Client: The target is cytochrome c from Myxococcota, possibly just one domain of it: MTKPVPWIFLLALSTFACSASTSSRVSTINGLKGDATAGKSVYTSNCASCHGSDAKSGSARESLPSKSASTAYAQIIDGKGSMPSFDNLSDQDIANVWAYVQSLK

The starting binder is an antibody Fv, numbered sequentially along each chain: VH: EVKLVESGGGLVKPGGSLKLSCAASGFTVSKVAMSWVRQSPEKRLEWVAEVKPHRGRKYYPDTVTGRFTISRDNAKNILYLEMSSLRSEDTAMYYCTRNPGENSSLSVFLYWGQGTLVTVSA VL: DILLTQSPASLSASVGETVTITCRASENIDRDFAWYQQKQGKSPQLLVYNADKLEEGVPSRFSGSGSDTQFSLKINTLQPEDFGTYYCQHDVNHPWTFGGGTKLEIK

Here is the predicted structure of the unmutated complex.
């Protein structure tokens, strides 16, 4: 009927990308298979200084292996207490680090 | 010694605004999670704002989202709570609080100030 | 939002008695759970974190227990300084919420 006006194309291009919500990311991560070997390097680089090499005895004052998976994923994404948000880790990295933490049980 | 001293409370009419301050000493406010927790006249406790260390991400419950803003002045080591569109249900003692420390992943409130009273009344 | 339901709302007890206060969560919160004591005219003080860990300086007559949705605070051999109000709190995710409190009064 009518040709699209140029500003309609600009409006379509101006939609802001939003980060996936924490609950959406947790749902995605729940469907992934974690690789504990890959997760060890993620844990060592990001987590061990506060949570300890055993994920239990660190200065963070929490024992990680006993947490439920969905809770742990949400806490990694959002942060907890003075723990920073790790929302920059990929969903696969989070699945991997959790598989590693579970291997420490 | 960790010390937290709140100020800036007072009487304000509904729809008004108020800015609370928390002078912190014995630690650096930008390195730990800081929160405001309020206690109503009925003695109900409610967490109302949090700022994370470093990048300073901010979190609020739905009861105050859009009306309250937590912030900090890192140079002065002061935490703030700006409150706007105040309602009678915002009447409470407001406490400045801190989590256990910069290495802690606990979102518990280990250190508390003495509180500053906010009264919202026509 | 996670709802924490404390019971009883109030409790009268004598010095030397043992009491138990309970808190139920509306959903699983693992062990991400704390207890606070508030004495009249004072700020709340952390007693227990991670469901069963005593904060430094808290007397060993206090003990926390539970996981998932059911939690308890036990106070053995009540002392005069133990009377006040006790609150539970979860730290599983935002928003952090508190129970309604349990007032512990001297009989």
């Amino acid at each position: 009927m009518t040709k699209p006006v140029p500003w309609i194309f600009l409006l379509a291009l101006s939609t802001f990308a939003c980060s996936a919500s924490t609950s959406s990311r947790v749902s995605t991560i729940n469907g992934l298979k974690g690789d504990a070997t890959a997760g060890k390097s993620v844990y060592t680089s990001n987590c061990a200084s506060c949570h300890g090499s055993d994920a239990k005895s660190g200065s963070a004052r929490e024992s990680l292996p006993s947490k439920s998976a969905s809770t742990a994923y949400a806490q990694i994404i959002d942060g907890k207490g003075s723990m920073p948000s790790f929302d920059n880790l990929s969903d696969q990295d989070i699945a991997n680090v959790w598989a590693y933490v579970q291997s420490l049980k | 010694e960790v010390k937290l001293v709140e100020s800036g409370g007072g009487l304000v009419k509904p729809g008004g605004s108020l800015k609370l301050s928390c002078a912190a000493s014995g630690f650096t406010v930008s390195k730990v999670a800081m929160s405001w927790v309020r206690q109503s006249p009925e003695k109900r406790l409610e967490w109302v704002a949090e700022v994370k260390p470093h990048r300073g991400r901010k979190y609020y419950p739905d009861t105050v989202t859009g009306r309250f803003t937590i912030s900090r002045d890192n140079a002065k080591n002061i935490l703030y709570l700006e409150m706007s569109s105040l309602r009678s249900e915002d009447t409470a003692m407001y406490y400045c609080t801190r989590n256990p420390g910069e290495n802690s992943s606990l979102s518990v409130f280990l250190y508390w100030g003495q509180g500053t009273l906010v009264t919202v009344s026509a | 939002d996670i709802l924490l339901t404390q019971s009883p709302a109030s409790l009268s007890a004598s010095v030397g008695e043992t009491v138990t206060i309970t808190c139920r969560a509306s959903e699983n919160i693992d062990r991400d759970f704390a207890w606070y004591q508030q004495k009249q005219g004072k700020s709340p003080q952390l007693l227990v974190y991670n469901a069963d860990k005593l904060e430094e300086g808290v007397p060993s007559r206090f003990s926390g227990s539970g996981s998932d949705t059911q939690f308890s605070l036990k106070i053995n051999t009540l002392q005069p300084e133990d009377f006040g109000t006790y609150y539970c709190q979860h730290d599983v995710n935002h928003p952090w919420t508190f129970g309604g409190g349990t007032k512990l009064e001297i009989k």

Where does it sit?

Consultant: VH lies against the target's loops around Ala60 to Glu62 and Gly81 to Asp87. VL meets target Arg61, Lys67 and Lys80, along with helical Thr71 and Gln75. Every structure and binding effect here comes from computation, not experiment.

Client: VH Lys52 hydrogen-bonds to target Gly81's backbone, and VH Glu102 grazes Ser82. Would p.Lys52Arg with p.Glu102Gly compromise the hold?

Consultant: Unlikely; the predicted hold tightens, making this the parent sequence, the best so far. Arg52 bonds to the backbone of target Asp78, Gly81 and Met83 and rests against Gly79 and Lys80, while Gly102's backbone bonds to Ser82. Arginine's multiple donors plausibly suit this loop, though either substitution could contribute.

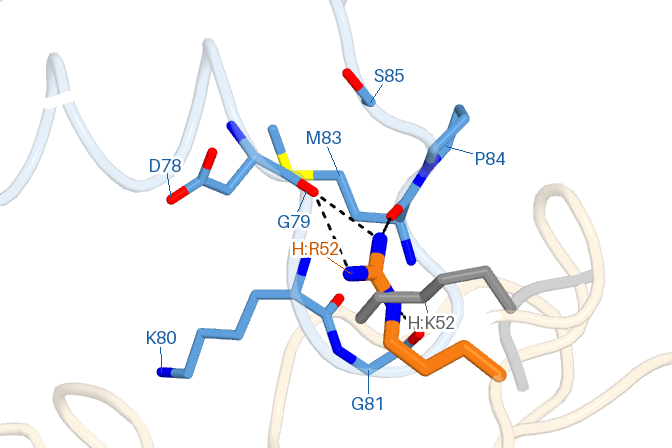
VH p.Lys52Arg beside target Asp78, Gly81 and Met83, with the old side chain gray, the new orange and target residues blue. Only one of the repeated predictions is pictured each time, with dashes for its possible hydrogen bonds; the description keeps to bonds found in a majority of the models.

Client: VH Leu106 rests against target Arg61 and Glu62; VL Asp30 bonds to Ser68 and touches Lys67. How's binding affected by p.Leu106Arg with p.Asp30Asn?

Consultant: Negatively, in the prediction. Arg106 forms a salt bridge with target Glu62 but approaches positive Lys80, and Asn30 only brushes Ser66. Repulsion and lost hydrogen bonds may outweigh the new bridge.

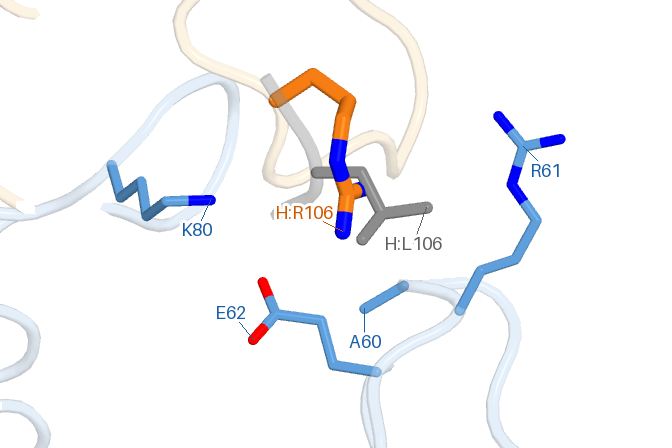
VH p.Leu106Arg near target Arg61, Glu62 and Lys80.

Client: VL Asp32 pairs with target Lys67 and Lys80 and bonds to Gln75. What would you expect from p.Asp32Glu plus p.Arg52Leu, at VH's backbone-binding arginine?

Consultant: Probably weaker binding. Glu32 keeps the same partners, but Leu52 hardly reaches the target loop. Its side chain cannot donate hydrogen bonds, making it the likelier cause.

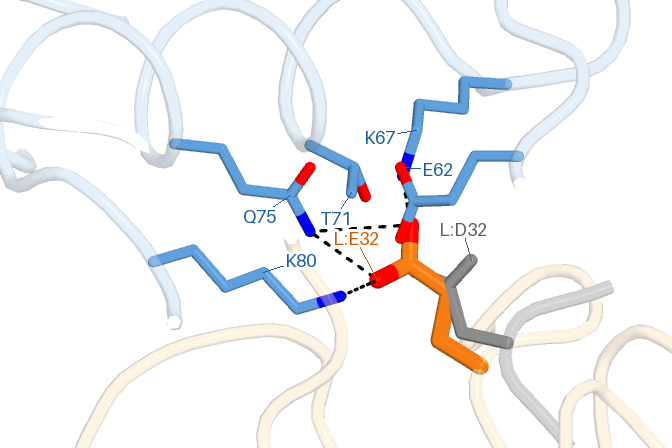
VL p.Asp32Glu among target Lys67, Gln75 and Lys80.

Client: VH Lys58 has no lasting target contact, and VH Gly102 has that Ser82 bond. Would p.Lys58Ile with p.Gly102Glu loosen the grip?

Consultant: Unlikely; the modelled grip improves, and both enter the parent sequence. Ile58 makes no steady contact and Glu102 grazes target Ser82, so neither explains the gain directly. Elsewhere, VL Asp30 regains a bond to Thr71. Gly102 appears dispensable, suggesting that Arg52 drove the earlier improvement.

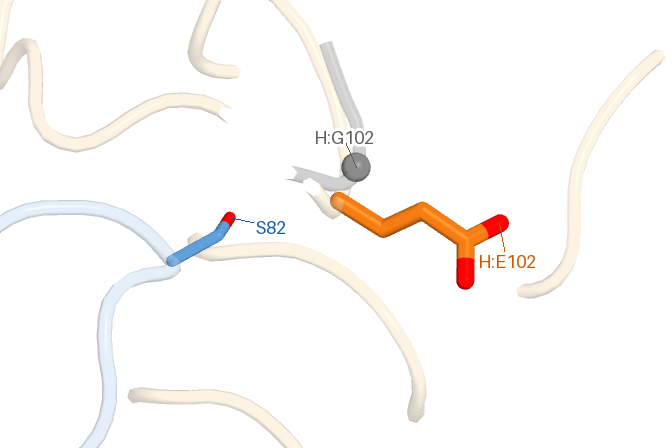
VH p.Gly102Glu beside target Ser82.

Client: VL Asn50 bonds to target Arg61's backbone and touches Glu62. How does binding respond to p.Asn50Tyr plus p.Asp32Leu, at VL's lysine-pairing aspartate?

Consultant: Very negatively, by prediction. Leu32 only skims target Lys80, and Tyr50 skims Ser66. Losing two salt bridges and the hydrogen bonds at both positions is the likely cost.

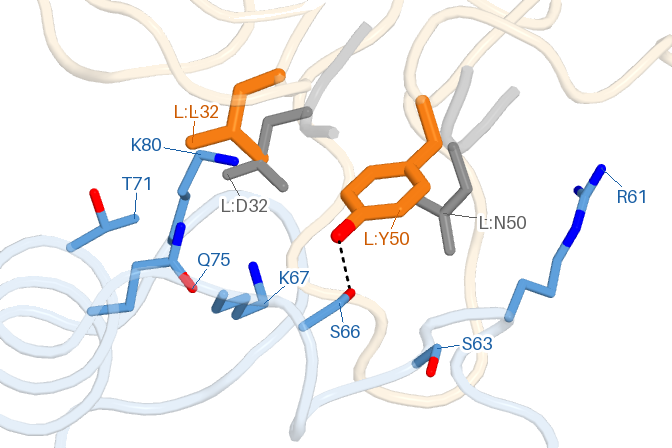
VL p.Asp32Leu and p.Asn50Tyr near target Arg61, Ser66, Lys67 and Lys80.

Client: VH Lys31 grazes target Ser82. VH Ser105 bonds to Glu62 and Ala60's backbone and touches Met83. What should p.Lys31Ile with p.Ser105Asp do?

Consultant: Weaken binding, the prediction says. Ile31 remains peripheral. Asp105 touches target His51, Glu62 and Met83 but loses both hydrogen bonds, and its negative charge probably repels Glu62.

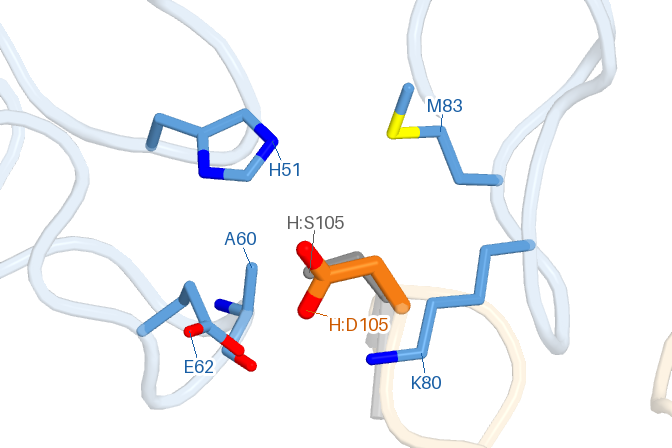
VH p.Ser105Asp near target His51, Ala60, Glu62 and Met83.

Client: VH Ser107 touches target Lys80 and bonds to Gly81's backbone. Would p.Ser107Ala compromise the hold?

Consultant: Unlikely; the computed hold tightens, so Ala107 joins the parent sequence. It keeps the Lys80 contact without the hydrogen bond, while VH Ser104 gains a backbone bond to target Met83. Perhaps dropping the hydroxyl lets the binder's loop settle better.

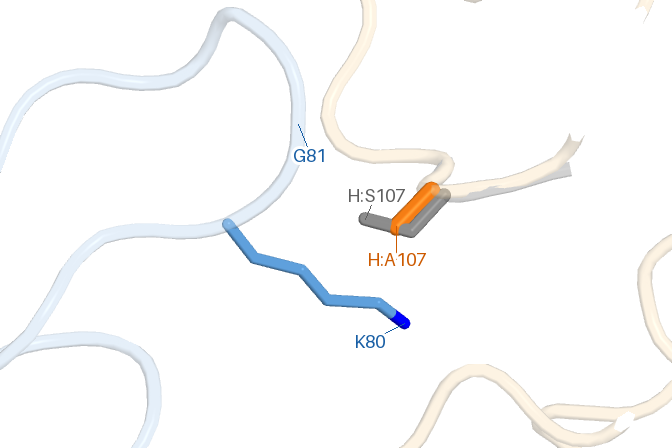
VH p.Ser107Ala beside target Lys80 and Gly81.

Client: VH Tyr59 brushes target Asp78, and VH Pro100 brushes Arg61 and Ser82. How's binding affected by p.Tyr59Asp with p.Pro100Val?

Consultant: It isn't, really, in the model, so the parent sequence stands. Asp59 has no steady contact, and Val100 leans on target Arg61. VH Arg52 trades its Gly81 bond for one to Gly79 and loses some packing, so gains and losses may cancel.

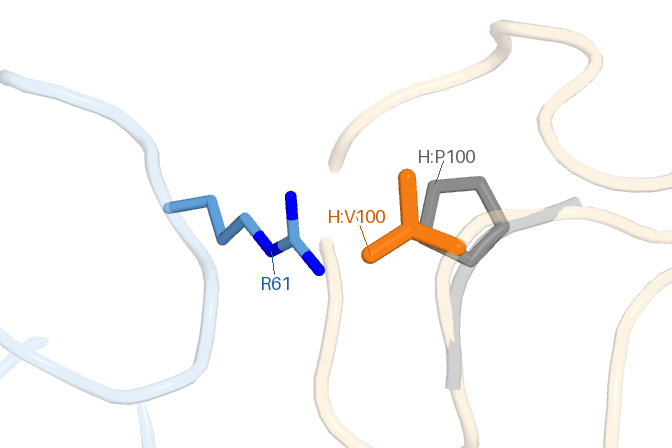
VH p.Pro100Val beside target Arg61.

Client: With VH Arg52 making three backbone bonds and Pro100 only light contacts, what do you expect of p.Arg52Ser plus p.Pro100Asn?

Consultant: Weaker predicted binding. Ser52 scarcely meets target Gly81, and Asn100 scarcely meets Arg61. Serine can donate a hydrogen bond but is probably too short to span this loop.

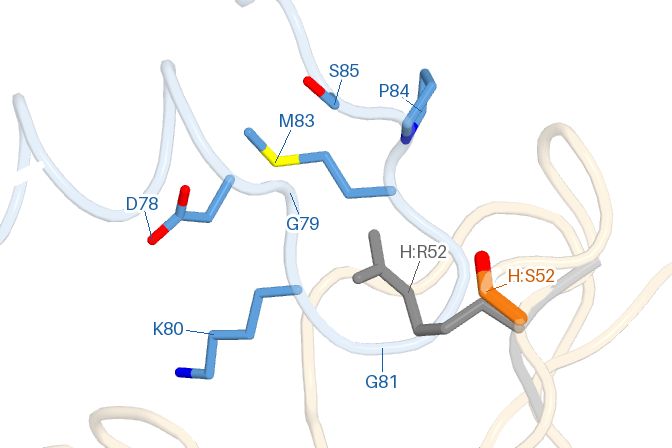
VH p.Arg52Ser facing target Asp78, Gly81 and Met83.

Client: VH Pro53 rests on target Ser82. VL Asn50 now bonds to Ser63's backbone and touches Glu62. Would p.Pro53Arg with p.Asn50Asp loosen the grip?

Consultant: Unlikely; the predicted grip strengthens, and the parent sequence takes both. Arg53 only grazes target Ser82, while Asp50 keeps both contacts despite sharing Glu62's charge. Carboxylate may accept the backbone bond better, and VH Asn99 gains a bond to Ser82, but neither substitution can be credited alone.

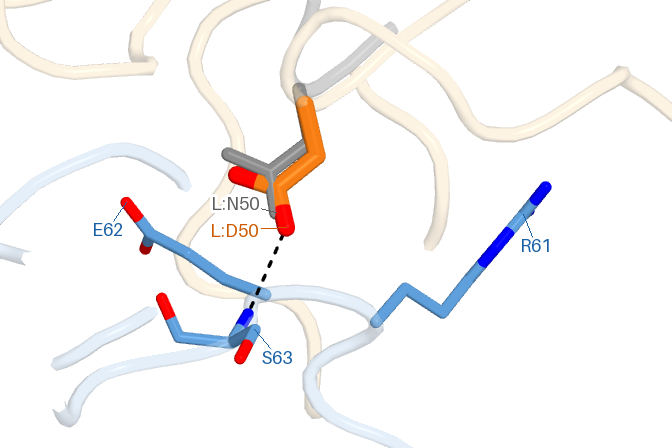
VL p.Asn50Asp beside target Glu62 and Ser63.

Client: VH Leu106 still lies against target Arg61 and Glu62. How does p.Leu106Phe affect binding?

Consultant: Very negatively, as modelled. Phe106 touches the same pair, so its own contacts don't explain the drop. The ring may shift the fit, since VH Ala33 loses its bond to target Ser82 and VH Pro100 its packing on Arg61.

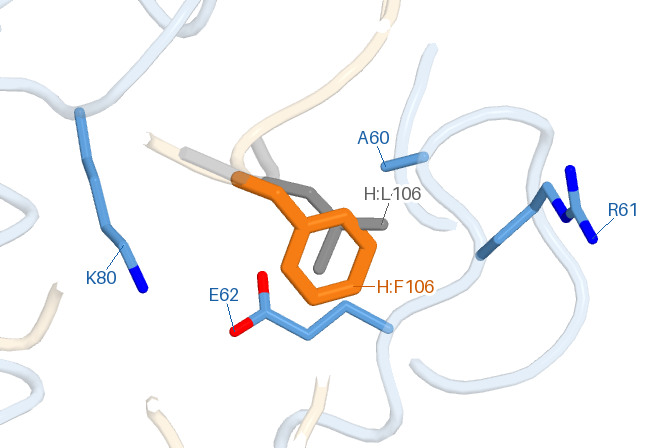
VH p.Leu106Phe against target Arg61 and Glu62.

Client: VH Ser105 bonds to target Ala60 and Glu62, and VL Asp50 to Ser63. What would p.Ser105Val with p.Asp50His do?

Consultant: Probably weaken binding greatly. Val105 keeps the Ala60 backbone bond and touches target His51, Glu62 and Met83, but cannot hydrogen-bond to Glu62. His50 touches Glu62 without bonding to Ser63. Packing seems a poor replacement for those bonds.

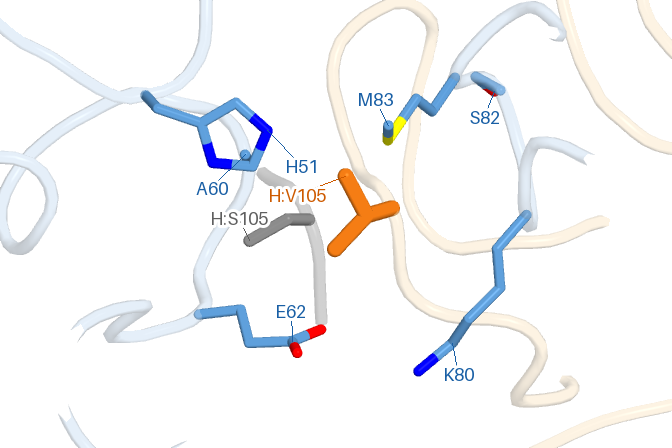
VH p.Ser105Val among target His51, Ala60, Glu62 and Met83.

Client: VL Asp50 holds target Ser63 while sitting beside negative Glu62. Would p.Asp50Leu alone compromise the hold?

Consultant: Yes, severely, in the prediction. Leu50 still touches Glu62, but the Ser63 bond disappears, as does VH Arg55's salt bridge with target Asp87. A compact hydrogen-bonding group seems more valuable here than relief from repulsion.

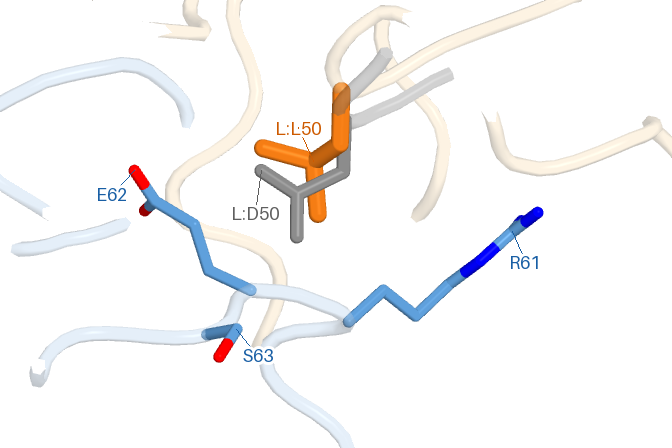
VL p.Asp50Leu beside target Glu62 and Ser63.

Client: VH Pro100 now leans on target Arg61, and VL Asp91 holds Lys80 by a salt bridge and a backbone bond. How's binding affected by p.Pro100Thr with p.Asp91Gly?

Consultant: Predicted binding falls sharply. Thr100 preserves the Arg61 contact, whereas Gly91 only skims target Gln75 and Lys80. Depriving Lys80 of an acidic partner is the likelier cause.

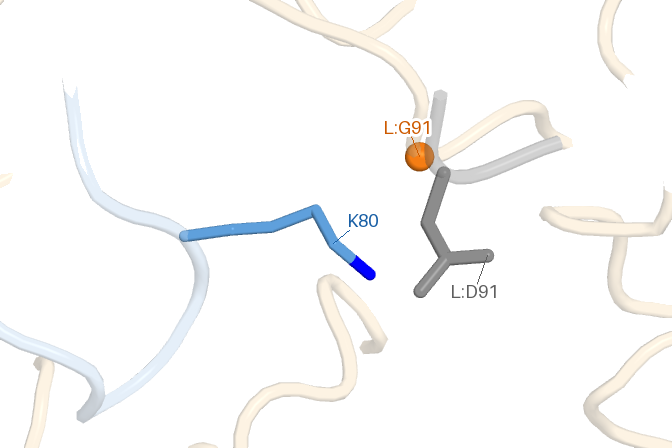
VL p.Asp91Gly beside target Lys80.

Client: VH His54 rests on target Pro84 and Ser85, and VH Arg52 retains its three bonds. What do you expect from p.Arg52Asn with p.His54Trp?

Consultant: Probably weaker binding. Asn52 bonds only to target Gly81, Trp54 touches only Pro84, and VH Arg55 loses its Asp87 bridge. As with leucine and serine, position 52 seems to miss arginine's reach, though each came with another substitution.

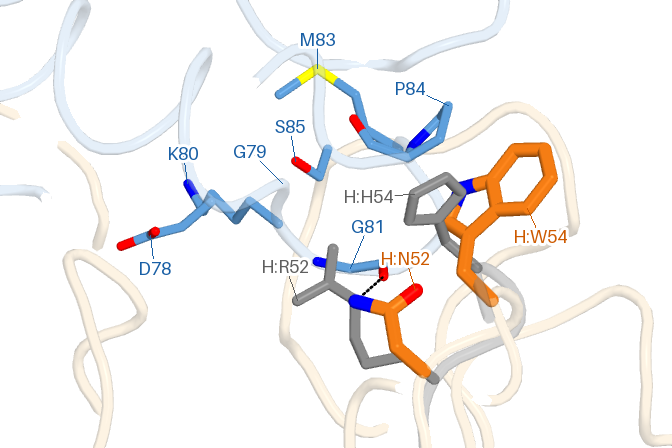
VH p.Arg52Asn and p.His54Trp near target Gly81, Pro84 and Ser85.

Client: Which design is best overall?

Consultant: The one carrying VH p.Lys52Arg, p.Pro53Arg, p.Lys58Ile and p.Ser107Ala with VL p.Asn50Asp. It is predicted to bind far better than the start, and its modelled interface is confident: VH: EVKLVESGGGLVKPGGSLKLSCAASGFTVSKVAMSWVRQSPEKRLEWVAEVRRHRGRIYYPDTVTGRFTISRDNAKNILYLEMSSLRSEDTAMYYCTRNPGENSSLAVFLYWGQGTLVTVSA VL: DILLTQSPASLSASVGETVTITCRASENIDRDFAWYQQKQGKSPQLLVYDADKLEEGVPSRFSGSGSDTQFSLKINTLQPEDFGTYYCQHDVNHPWTFGGGTKLEIK

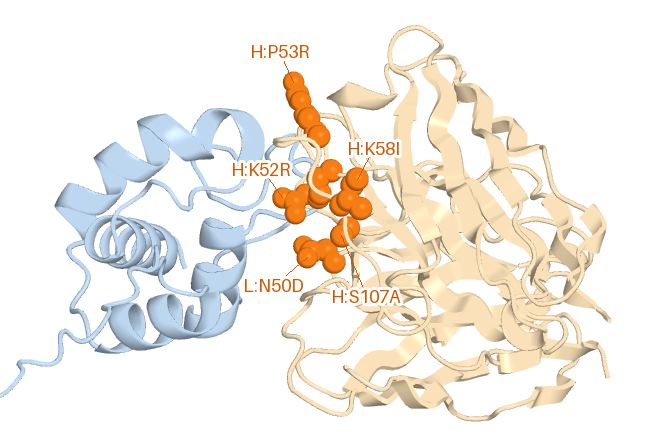
The whole final complex, with the target pale blue, the binder pale orange and side chains differing from the start as orange spheres.

Client: So what does this target want?

Consultant: The predictions favor arginine at VH 52 for the target's backbone from Asp78 to Met83, and acids at VL 32 and 91 for Lys67 and Lys80. Around target Ala60 to Ser63, they favor serine at VH 105, leucine at VH 106 and aspartate at VL 50, with alanine at nearby VH 107. VL Asp30 at target Ser68, VL Glu55 at Arg61, and VH Arg55 and Arg57 at Asp87 add further polar contacts.

They disfavor shortening VH 52, enlarging VH 106, putting aspartate or valine at VH 105, and stripping the polar groups from VL 32, 50 or 91. Several of these preferences rest on paired substitutions; the clearest single-residue evidence is for VH Leu106, VH Ala107 and a polar VL 50.